The target is a MoaD/ThiS family protein from Candidatus Thorarchaeota, and the binder is a nanobody of 121 residues. The site is a largely hydrophobic face of the target's strands, bordered by loops that carry charged and polar side chains.

Target sequence: MRVTLLFRGPLAKKFKEGIIEVELDNNANLLDLLSIVIEREGNVRDVWSSPEMIDRDALILCNGIDIGLSRGLDTKMTEGDVIMVLPLIHGG

Starting nanobody: EVQLVESGGGVVQPGGSLRLSCAASGFAVEDDYLSWVRQAPGKGPEWVSWIIADGSPRFYADSVKGRFTISRDNSKNTLYLQMNSLRPEDTALYYCARDDDLVRLMLWGYSSQGTLVTVSS

Modelled complex:
Amino acid sequence: MRVTLLFRGPLAKKFKEGIIEVELDNNANLLDLLSIVIEREGNVRDVWSSPEMIDRDALILCNGIDIGLSRGLDTKMTEGDVIMVLPLIHGG
Amino acid sequence: EVQLVESGGGVVQPGGSLRLSCAASGFAVEDDYLSWVRQAPGKGPEWVSWIIADGSPRFYADSVKGRFTISRDNSKNTLYLQMNSLRPEDTALYYCARDDDLVRLMLWGYSSQGTLVTVSS
């Protein structure tokens, strides 16, 4: 299945407006998605070495809804999901 | 001073259409990343749609894909949300927000007055 991540804040200025499309296995969850992105994207990996660090440092929305209101990092991914990562913005 | 003022809400029947407006002042809409966020009674905020600074691409929450269209008119410094095929679950207060304010809005679920959309038979 295909999902899209939207990294906001400083990362948006480092690559493709912070937009990443990822092809996942049909049983993948958000933890799997973020692990793949960390492995593939040095710009992300330089800031966060694990999905847990991203969840600690950012508000993550799955299709517009805070993942804390569902299953957090265990949230299952589906075709066409849009994941927005909203970190605190420090400095200009 | 940066301000965003929402308008265009109202009461419509299921299947109806509305267009929301978000008039911006203190910044140019083409220089920023803008979202629509909604909050239904008794629920937390839901990000609905997002447009990047140059107007493409556009992104939508799964609940509104194919029915809602975000757009902007740079000459009027205004963001729009065209809502078609409205459903009762679209009933909410609708807000527009810049990326810089989006985290605050999503965490606390408040901003200006917003514009109320009520979809009922």
């Amino acid at each position: 299945m295909r999902v899209t991540l939207l990294f906001r804040g400083p990362l948006a200025k480092k690559f493709k407006e912070g937009i990443i499309e990822v092809e996942l296995d049909n049983n993948a969850n958000l933890l799997d998605l973020l692990s793949i992105v960390i492995e593939r994207e040095g710009n992300v990996r330089d800031v966060w070495s694990s999905p847990e660090m991203i969840d600690r440092d950012a508000l993550i929305l799955c299709n517009g809804i805070d993942i804390g209101l569902s299953r957090g990092l265990d949230t299952k991914m589906t075709e066409g999901d849009v994941i927005m990562v909203l970190p605190l913005i420090h400095g200009g | 001073e940066v301000q965003l003022v929402e308008s265009g809400g109202g009461v419509v029947q299921p299947g109806g259409s509305l267009r929301l407006s978000c008039a911006a002042s203190g910044f140019a809409v083409e220089d920023d990343y803008l979202s629509w966020v909604r909050q239904a009674p008794g629920k937390g905020p839901e990000w609905v749609s997002w447009i990047i600074a140059d107007g493409s691409p556009r992104f939508y929450a799964d609940s509104v894909k194919g029915r809602f269209t975000i757009s902007r008119d740079n000459s009027k410094n205004t963001l729009y949300l065209q809502m078609n095929s409205l459903r009762p679950e679209d009933t909410a207060l609708y807000y527009c927000a810049r990326d810089d304010d989006l985290v605050r809005l999503m965490l606390w679920g408040y901003s200006s007055q917003g514009t109320l959309v009520t979809v009922s038979s």

All structures and binding outcomes here are computed, not measured. Numbering is sequential along each chain and follows no antibody scheme. Each variant is made from the best design so far, called the baseline, and compared with it. Mutations are always in the binder.

Problem: True or false: relative to the baseline, Y33R is predicted to favor binding.

Solution: False; predicted binding is about the same, so the baseline stays. Binder Tyr33 rests against target Arg8 and hydrogen-bonds to target Glu17. Arginine forms a salt bridge with Glu17 but brings its positive charge close to Arg8, so attraction and repulsion may cancel.

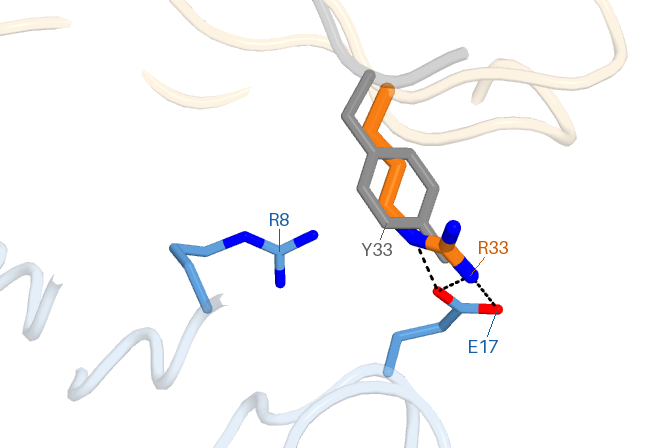
Y33R beside target Arg8 and Glu17, with the old side chain in gray, the new one in orange and target residues in blue. Only one of the repeated predictions is pictured each time, with dashes for its possible hydrogen bonds; the discussion ignores those that don't recur across predictions.

Problem: I'm tempted to drop F59I with D100F from the panel. Would that mean missing a better binder?

Solution: No, it is predicted to bind about the same, and it is set aside. Binder Phe59 covers target Thr4, Leu6, Ile19 and Val82, while isoleucine keeps only Leu6 and Val82. Binder position 100 just grazes the target before and after. A smaller hydrophobic residue at 59 seems tolerable, at least in this pairing.

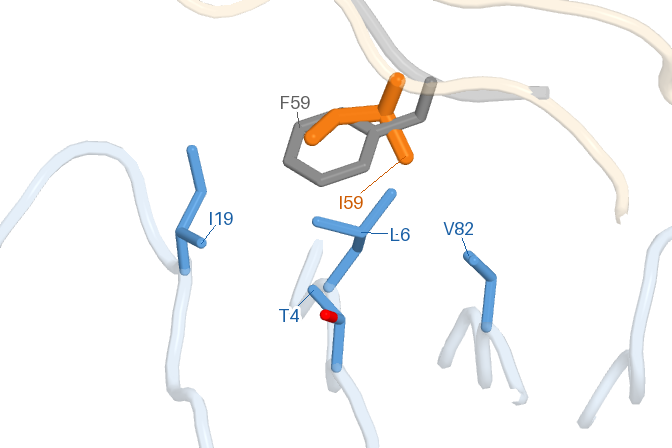
F59I with target Thr4, Leu6, Ile19 and Val82.

Problem: Would swapping the baseline for the variant with Y33V and L102V improve our hit?

Solution: No, it is a predicted setback. Valine cannot make binder Tyr33's hydrogen bond to target Glu17, and it has less reach than binder Leu102, which lies against target Leu86. Either change could matter, but the variant has no reliable modelled pose to consult.

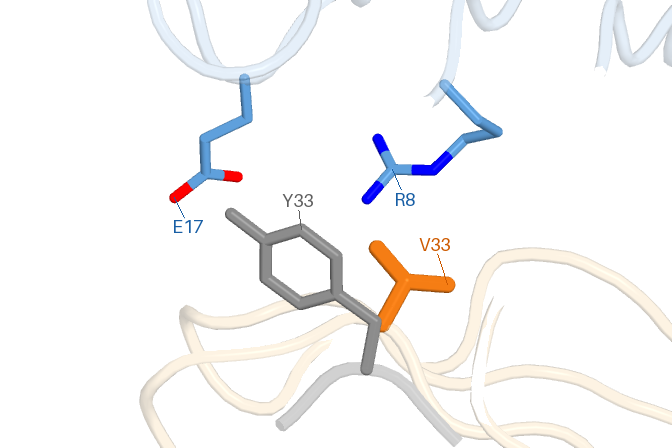
Y33V with target Arg8 and Glu17.

Problem: How would you characterise the impact of F59H with L102I on the bound state?

Solution: The bound state is predicted to be destabilised, and its geometry is uncertain. Histidine is more polar than the mostly hydrophobic target patch under binder Phe59, and isoleucine changes the shape offered to target Leu86. Their effects cannot be separated.

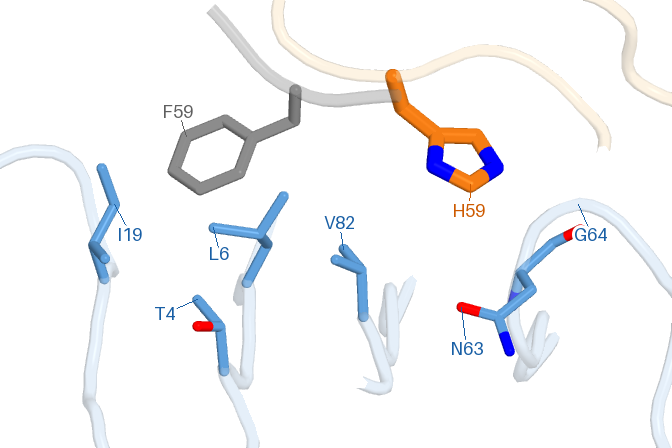
F59H with target Thr4, Leu6, Ile19, Asn63, Gly64 and Val82.

Problem: What is the predicted effect of F59E with L102R on binding?

Solution: Negative, and strongly so. No dependable pose emerges, but both mutations put charges where the baseline has hydrophobic contacts, around target Leu6, Val82 and Leu86. Burying those charges would probably be costly.

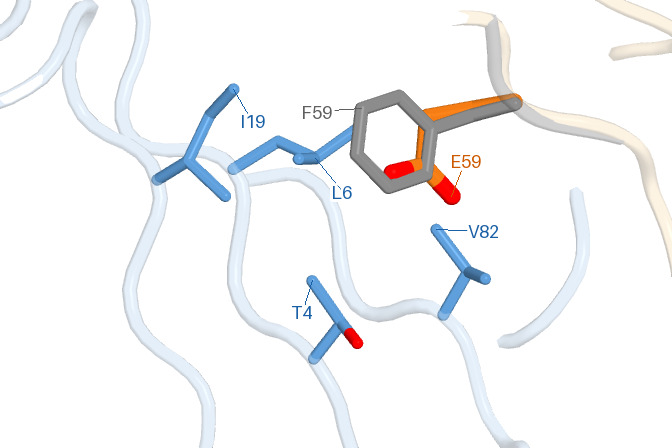
F59E, laid onto the earlier design's pose, with target Thr4, Leu6, Ile19 and Val82.

Problem: True or false: D99W is expected to favor binding over the baseline.

Solution: False; it is expected to disfavor binding greatly. Binder Asp99 forms a salt bridge with target Arg8, which a bulky, neutral tryptophan cannot supply. Losing that pairing is a likely cause, although the new pose is unresolved.

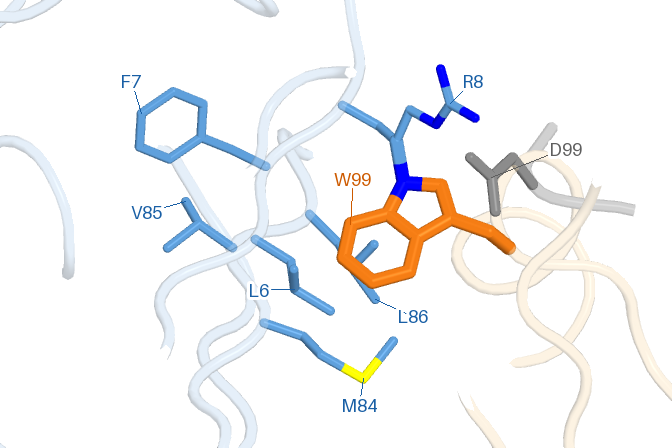
D99W with target Leu6, Phe7, Arg8, Met84, Val85 and Leu86.

Problem: Would leaving L107M off the panel mean missing a better binder?

Solution: No, computed binding hardly changes, and leucine stays. Binder Leu107 sits against target Leu59, whereas methionine only brushes target Leu59 and Leu88. Close packing here appears to matter little.

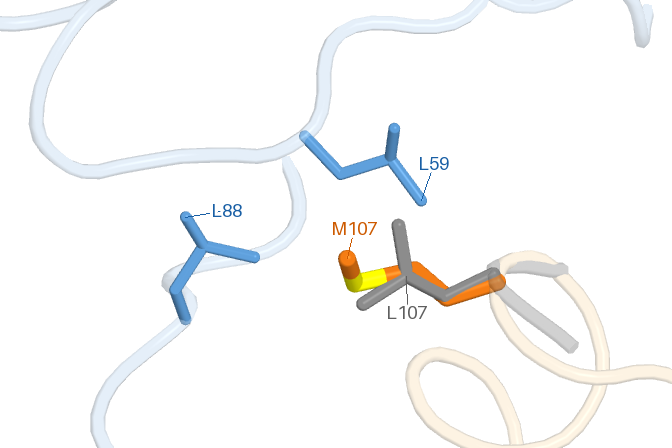
L107M with target Leu59 and Leu88.

Problem: Would replacing the baseline with the P57V variant improve our hit?

Solution: Yes, it is a predicted improvement, and P57V joins the baseline. Valine makes less contact with target Ile19 than proline does. Elsewhere, binder Ile52 meets target Glu17 and binder Ala61 meets target Asn63, while binder Tyr33 loses its packing against target Arg8. Removing proline's backbone constraint may let the loop settle more favorably.

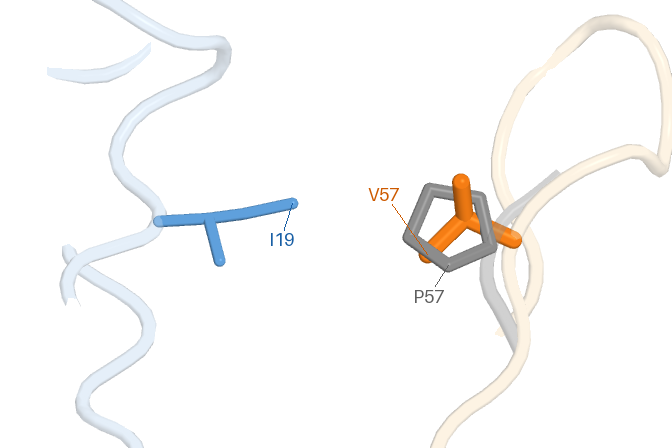
P57V with target Ile19.

Problem: What does Y33Q with D99Y do to the bound state?

Solution: It is predicted to destabilise it severely, leaving no trustworthy pose. Binder Tyr33's ring no longer lies against target Glu17, and binder Asp99's salt bridge to target Arg8 cannot form. The D99W result makes the missing acid a suspect, though both mutations may contribute.

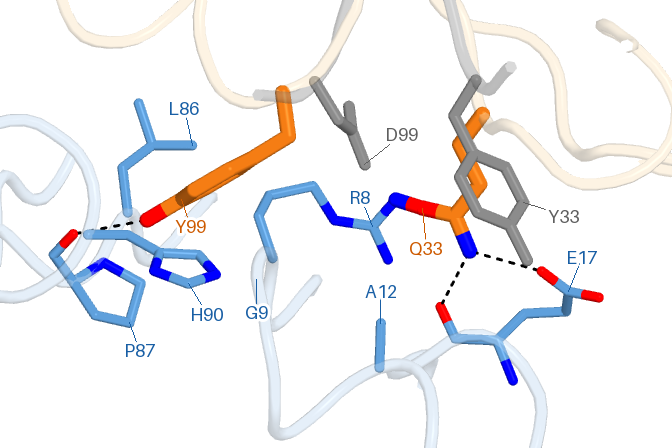
D99Y and Y33Q with nearby target residues, including Arg8, Glu17 and Leu86.

Problem: How is Y33H with W50E predicted to affect binding?

Solution: Neutrally, so neither is kept. Binder His33 retains the hydrogen bond to target Glu17 and leans on target Arg8. Binder Trp50 covers target Arg8, Ile19 and Met84, and glutamate trades that packing for a salt bridge to Arg8. The new charge pair may offset the lost surface.

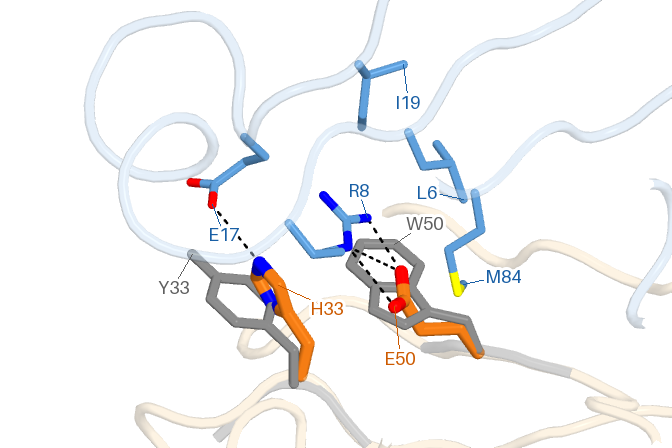
W50E and Y33H with target Leu6, Arg8, Glu17, Ile19 and Met84.

Problem: True or false: relative to the baseline, W50Y with F59G is predicted to favor binding.

Solution: False; predicted binding is far worse, and the binder cannot be placed with confidence. Tyrosine shrinks the ring over target Ile19 and Met84, while glycine removes the side chain covering target Leu6 and Val82. Together they probably strip away too much packing.

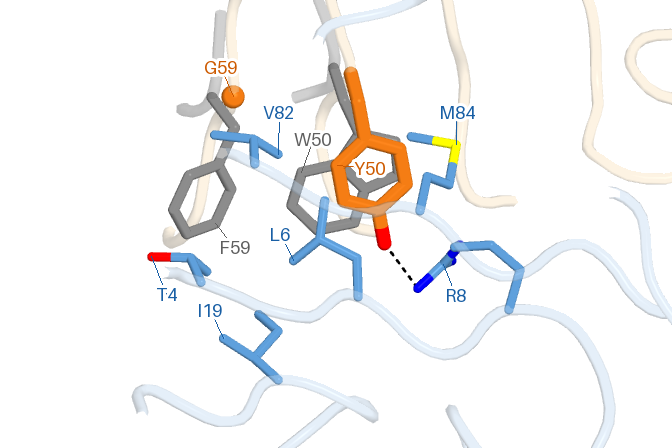
W50Y and F59G with target Thr4, Leu6, Arg8, Ile19, Val82 and Met84.

Problem: If I drop L102M with M106H, am I missing a better binder?

Solution: No, drop it; predicted binding falls sharply. Binder position 102 still contacts target Met84 and Leu86, and position 106 still contacts target Leu59 and Leu61, although binder Leu107 loses touch with Leu59. The contacts do not explain so large a decline. One possibility is that polar histidine suits the target's leucines poorly.

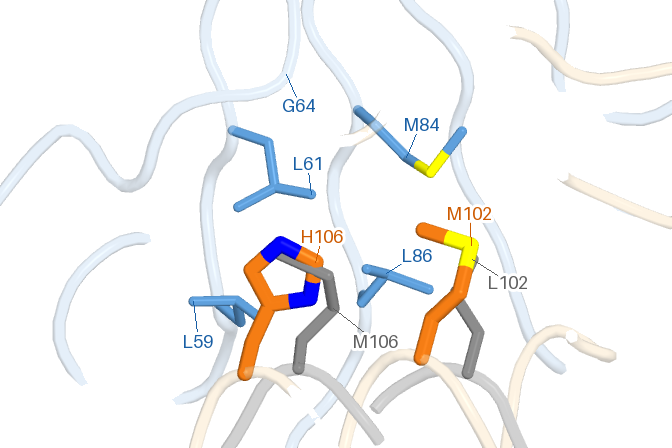
M106H and L102M with target Leu59, Leu61, Gly64, Met84 and Leu86.

Problem: Would trading the baseline for the variant with V57R and V103L improve our hit?

Solution: Yes, modelled binding improves, and both mutations carry forward. Where binder Val57 only skims target Ile19, arginine lies against it and forms a salt bridge with target Glu21. The longer binder Leu103 reaches target Leu59 and Leu88 instead of Leu86. Both changes look useful, but neither is tested alone.

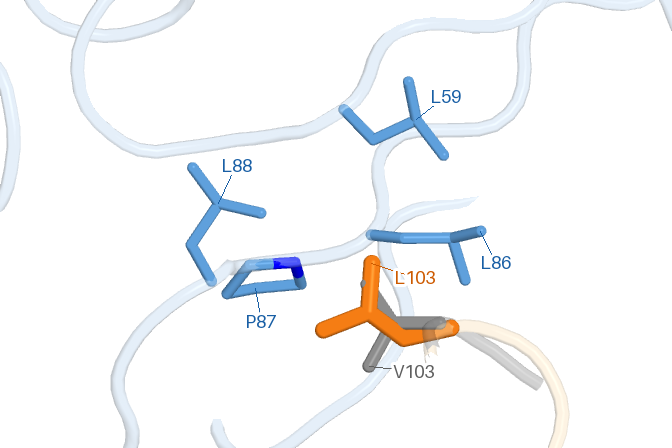
V103L with target Leu59, Leu86, Pro87 and Leu88.

Problem: How would you describe the impact of D99K on the bound state?

Solution: The computed bound state is greatly destabilised, with no settled pose. Lysine replaces the negative partner of target Arg8 with a like charge. Every variant lacking binder Asp99 fares far worse, which suggests that this salt bridge anchors the interface.

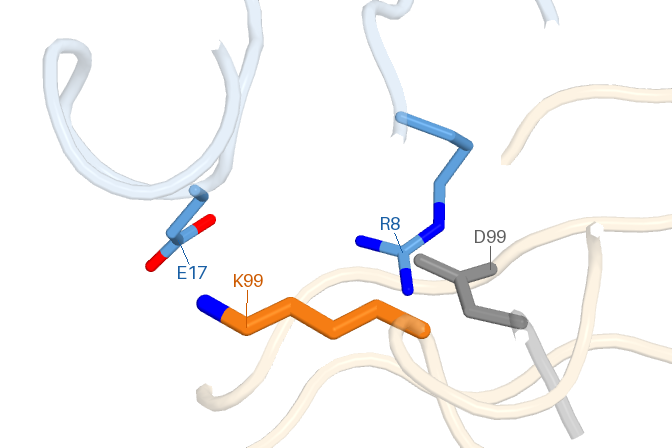
D99K with target Arg8 and Glu17.

Problem: What is the predicted effect of I52S on binding?

Solution: Positive, and I52S enters the baseline. Binder Ile52 presses against target Glu17, whereas serine scarcely reaches it. A small polar side chain may be a better neighbor for that carboxylate, leaving room for water and other partners.

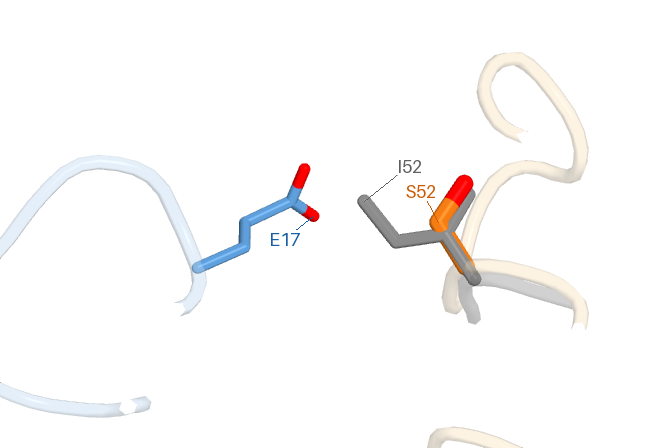
I52S with target Glu17.

Problem: True or false: relative to the baseline, R57K with W108G is predicted to favor binding.

Solution: True, and both are kept. Binder Lys57 still rests on target Ile19, but its salt bridge is to target Glu17 instead of Glu21. Binder position 108 has no consistent target contact as either tryptophan or glycine, so any effect there is probably indirect. The gain belongs to the pair.

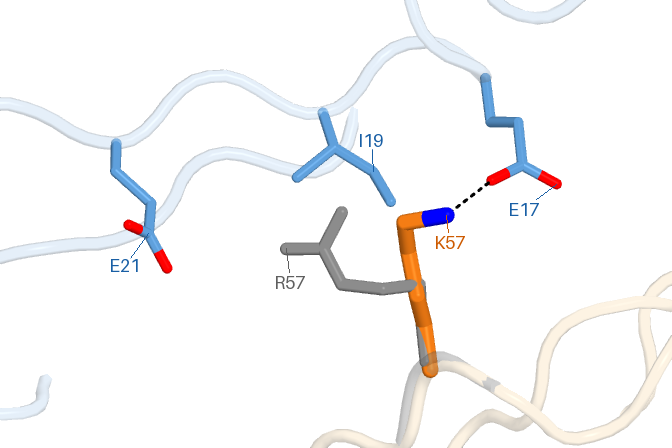
R57K with target Glu17, Ile19 and Glu21.

This last variant ranks best in the series and is predicted to bind far better than the start, with a confidently modelled interface. It differs from the start by I52S, P57K, V103L and W108G.

Final nanobody: EVQLVESGGGVVQPGGSLRLSCAASGFAVEDDYLSWVRQAPGKGPEWVSWISADGSKRFYADSVKGRFTISRDNSKNTLYLQMNSLRPEDTALYYCARDDDLLRLMLGGYSSQGTLVTVSS

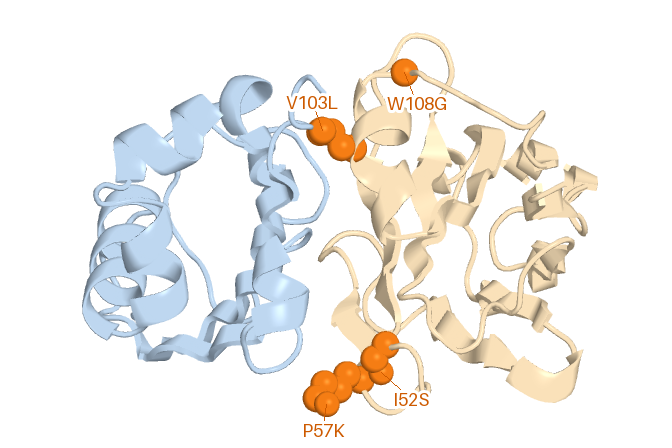
The whole final complex, with the target in pale blue, the binder in pale orange and the side chains that differ from the start as orange spheres.

Against this target, the predictions favor hydrophobic cover for the strands and matched charges around them. Binder Trp47, Trp50 and Phe59 spread aromatic rings over the patch formed by target Leu6, Ile19, Val82 and Met84, and Trp47 adds a backbone hydrogen bond to target Gly64. Binder Leu102, Leu103 and Met106 supply nonpolar side chains for target Leu59, Leu61, Met84, Leu86 and Leu88.

The clearest predicted preference is for aspartate at binder position 99, opposite target Arg8. Around target Glu17, the favored binder has a hydrogen-bond donor at 33, a small polar residue at 52 and a long positive side chain at 57, though the last is tested only alongside other mutations. The predictions argue against replacing binder Asp99, shrinking binder positions 50 and 59 together, or making paired changes that bring polarity or charge to binder positions 59, 102 or 106.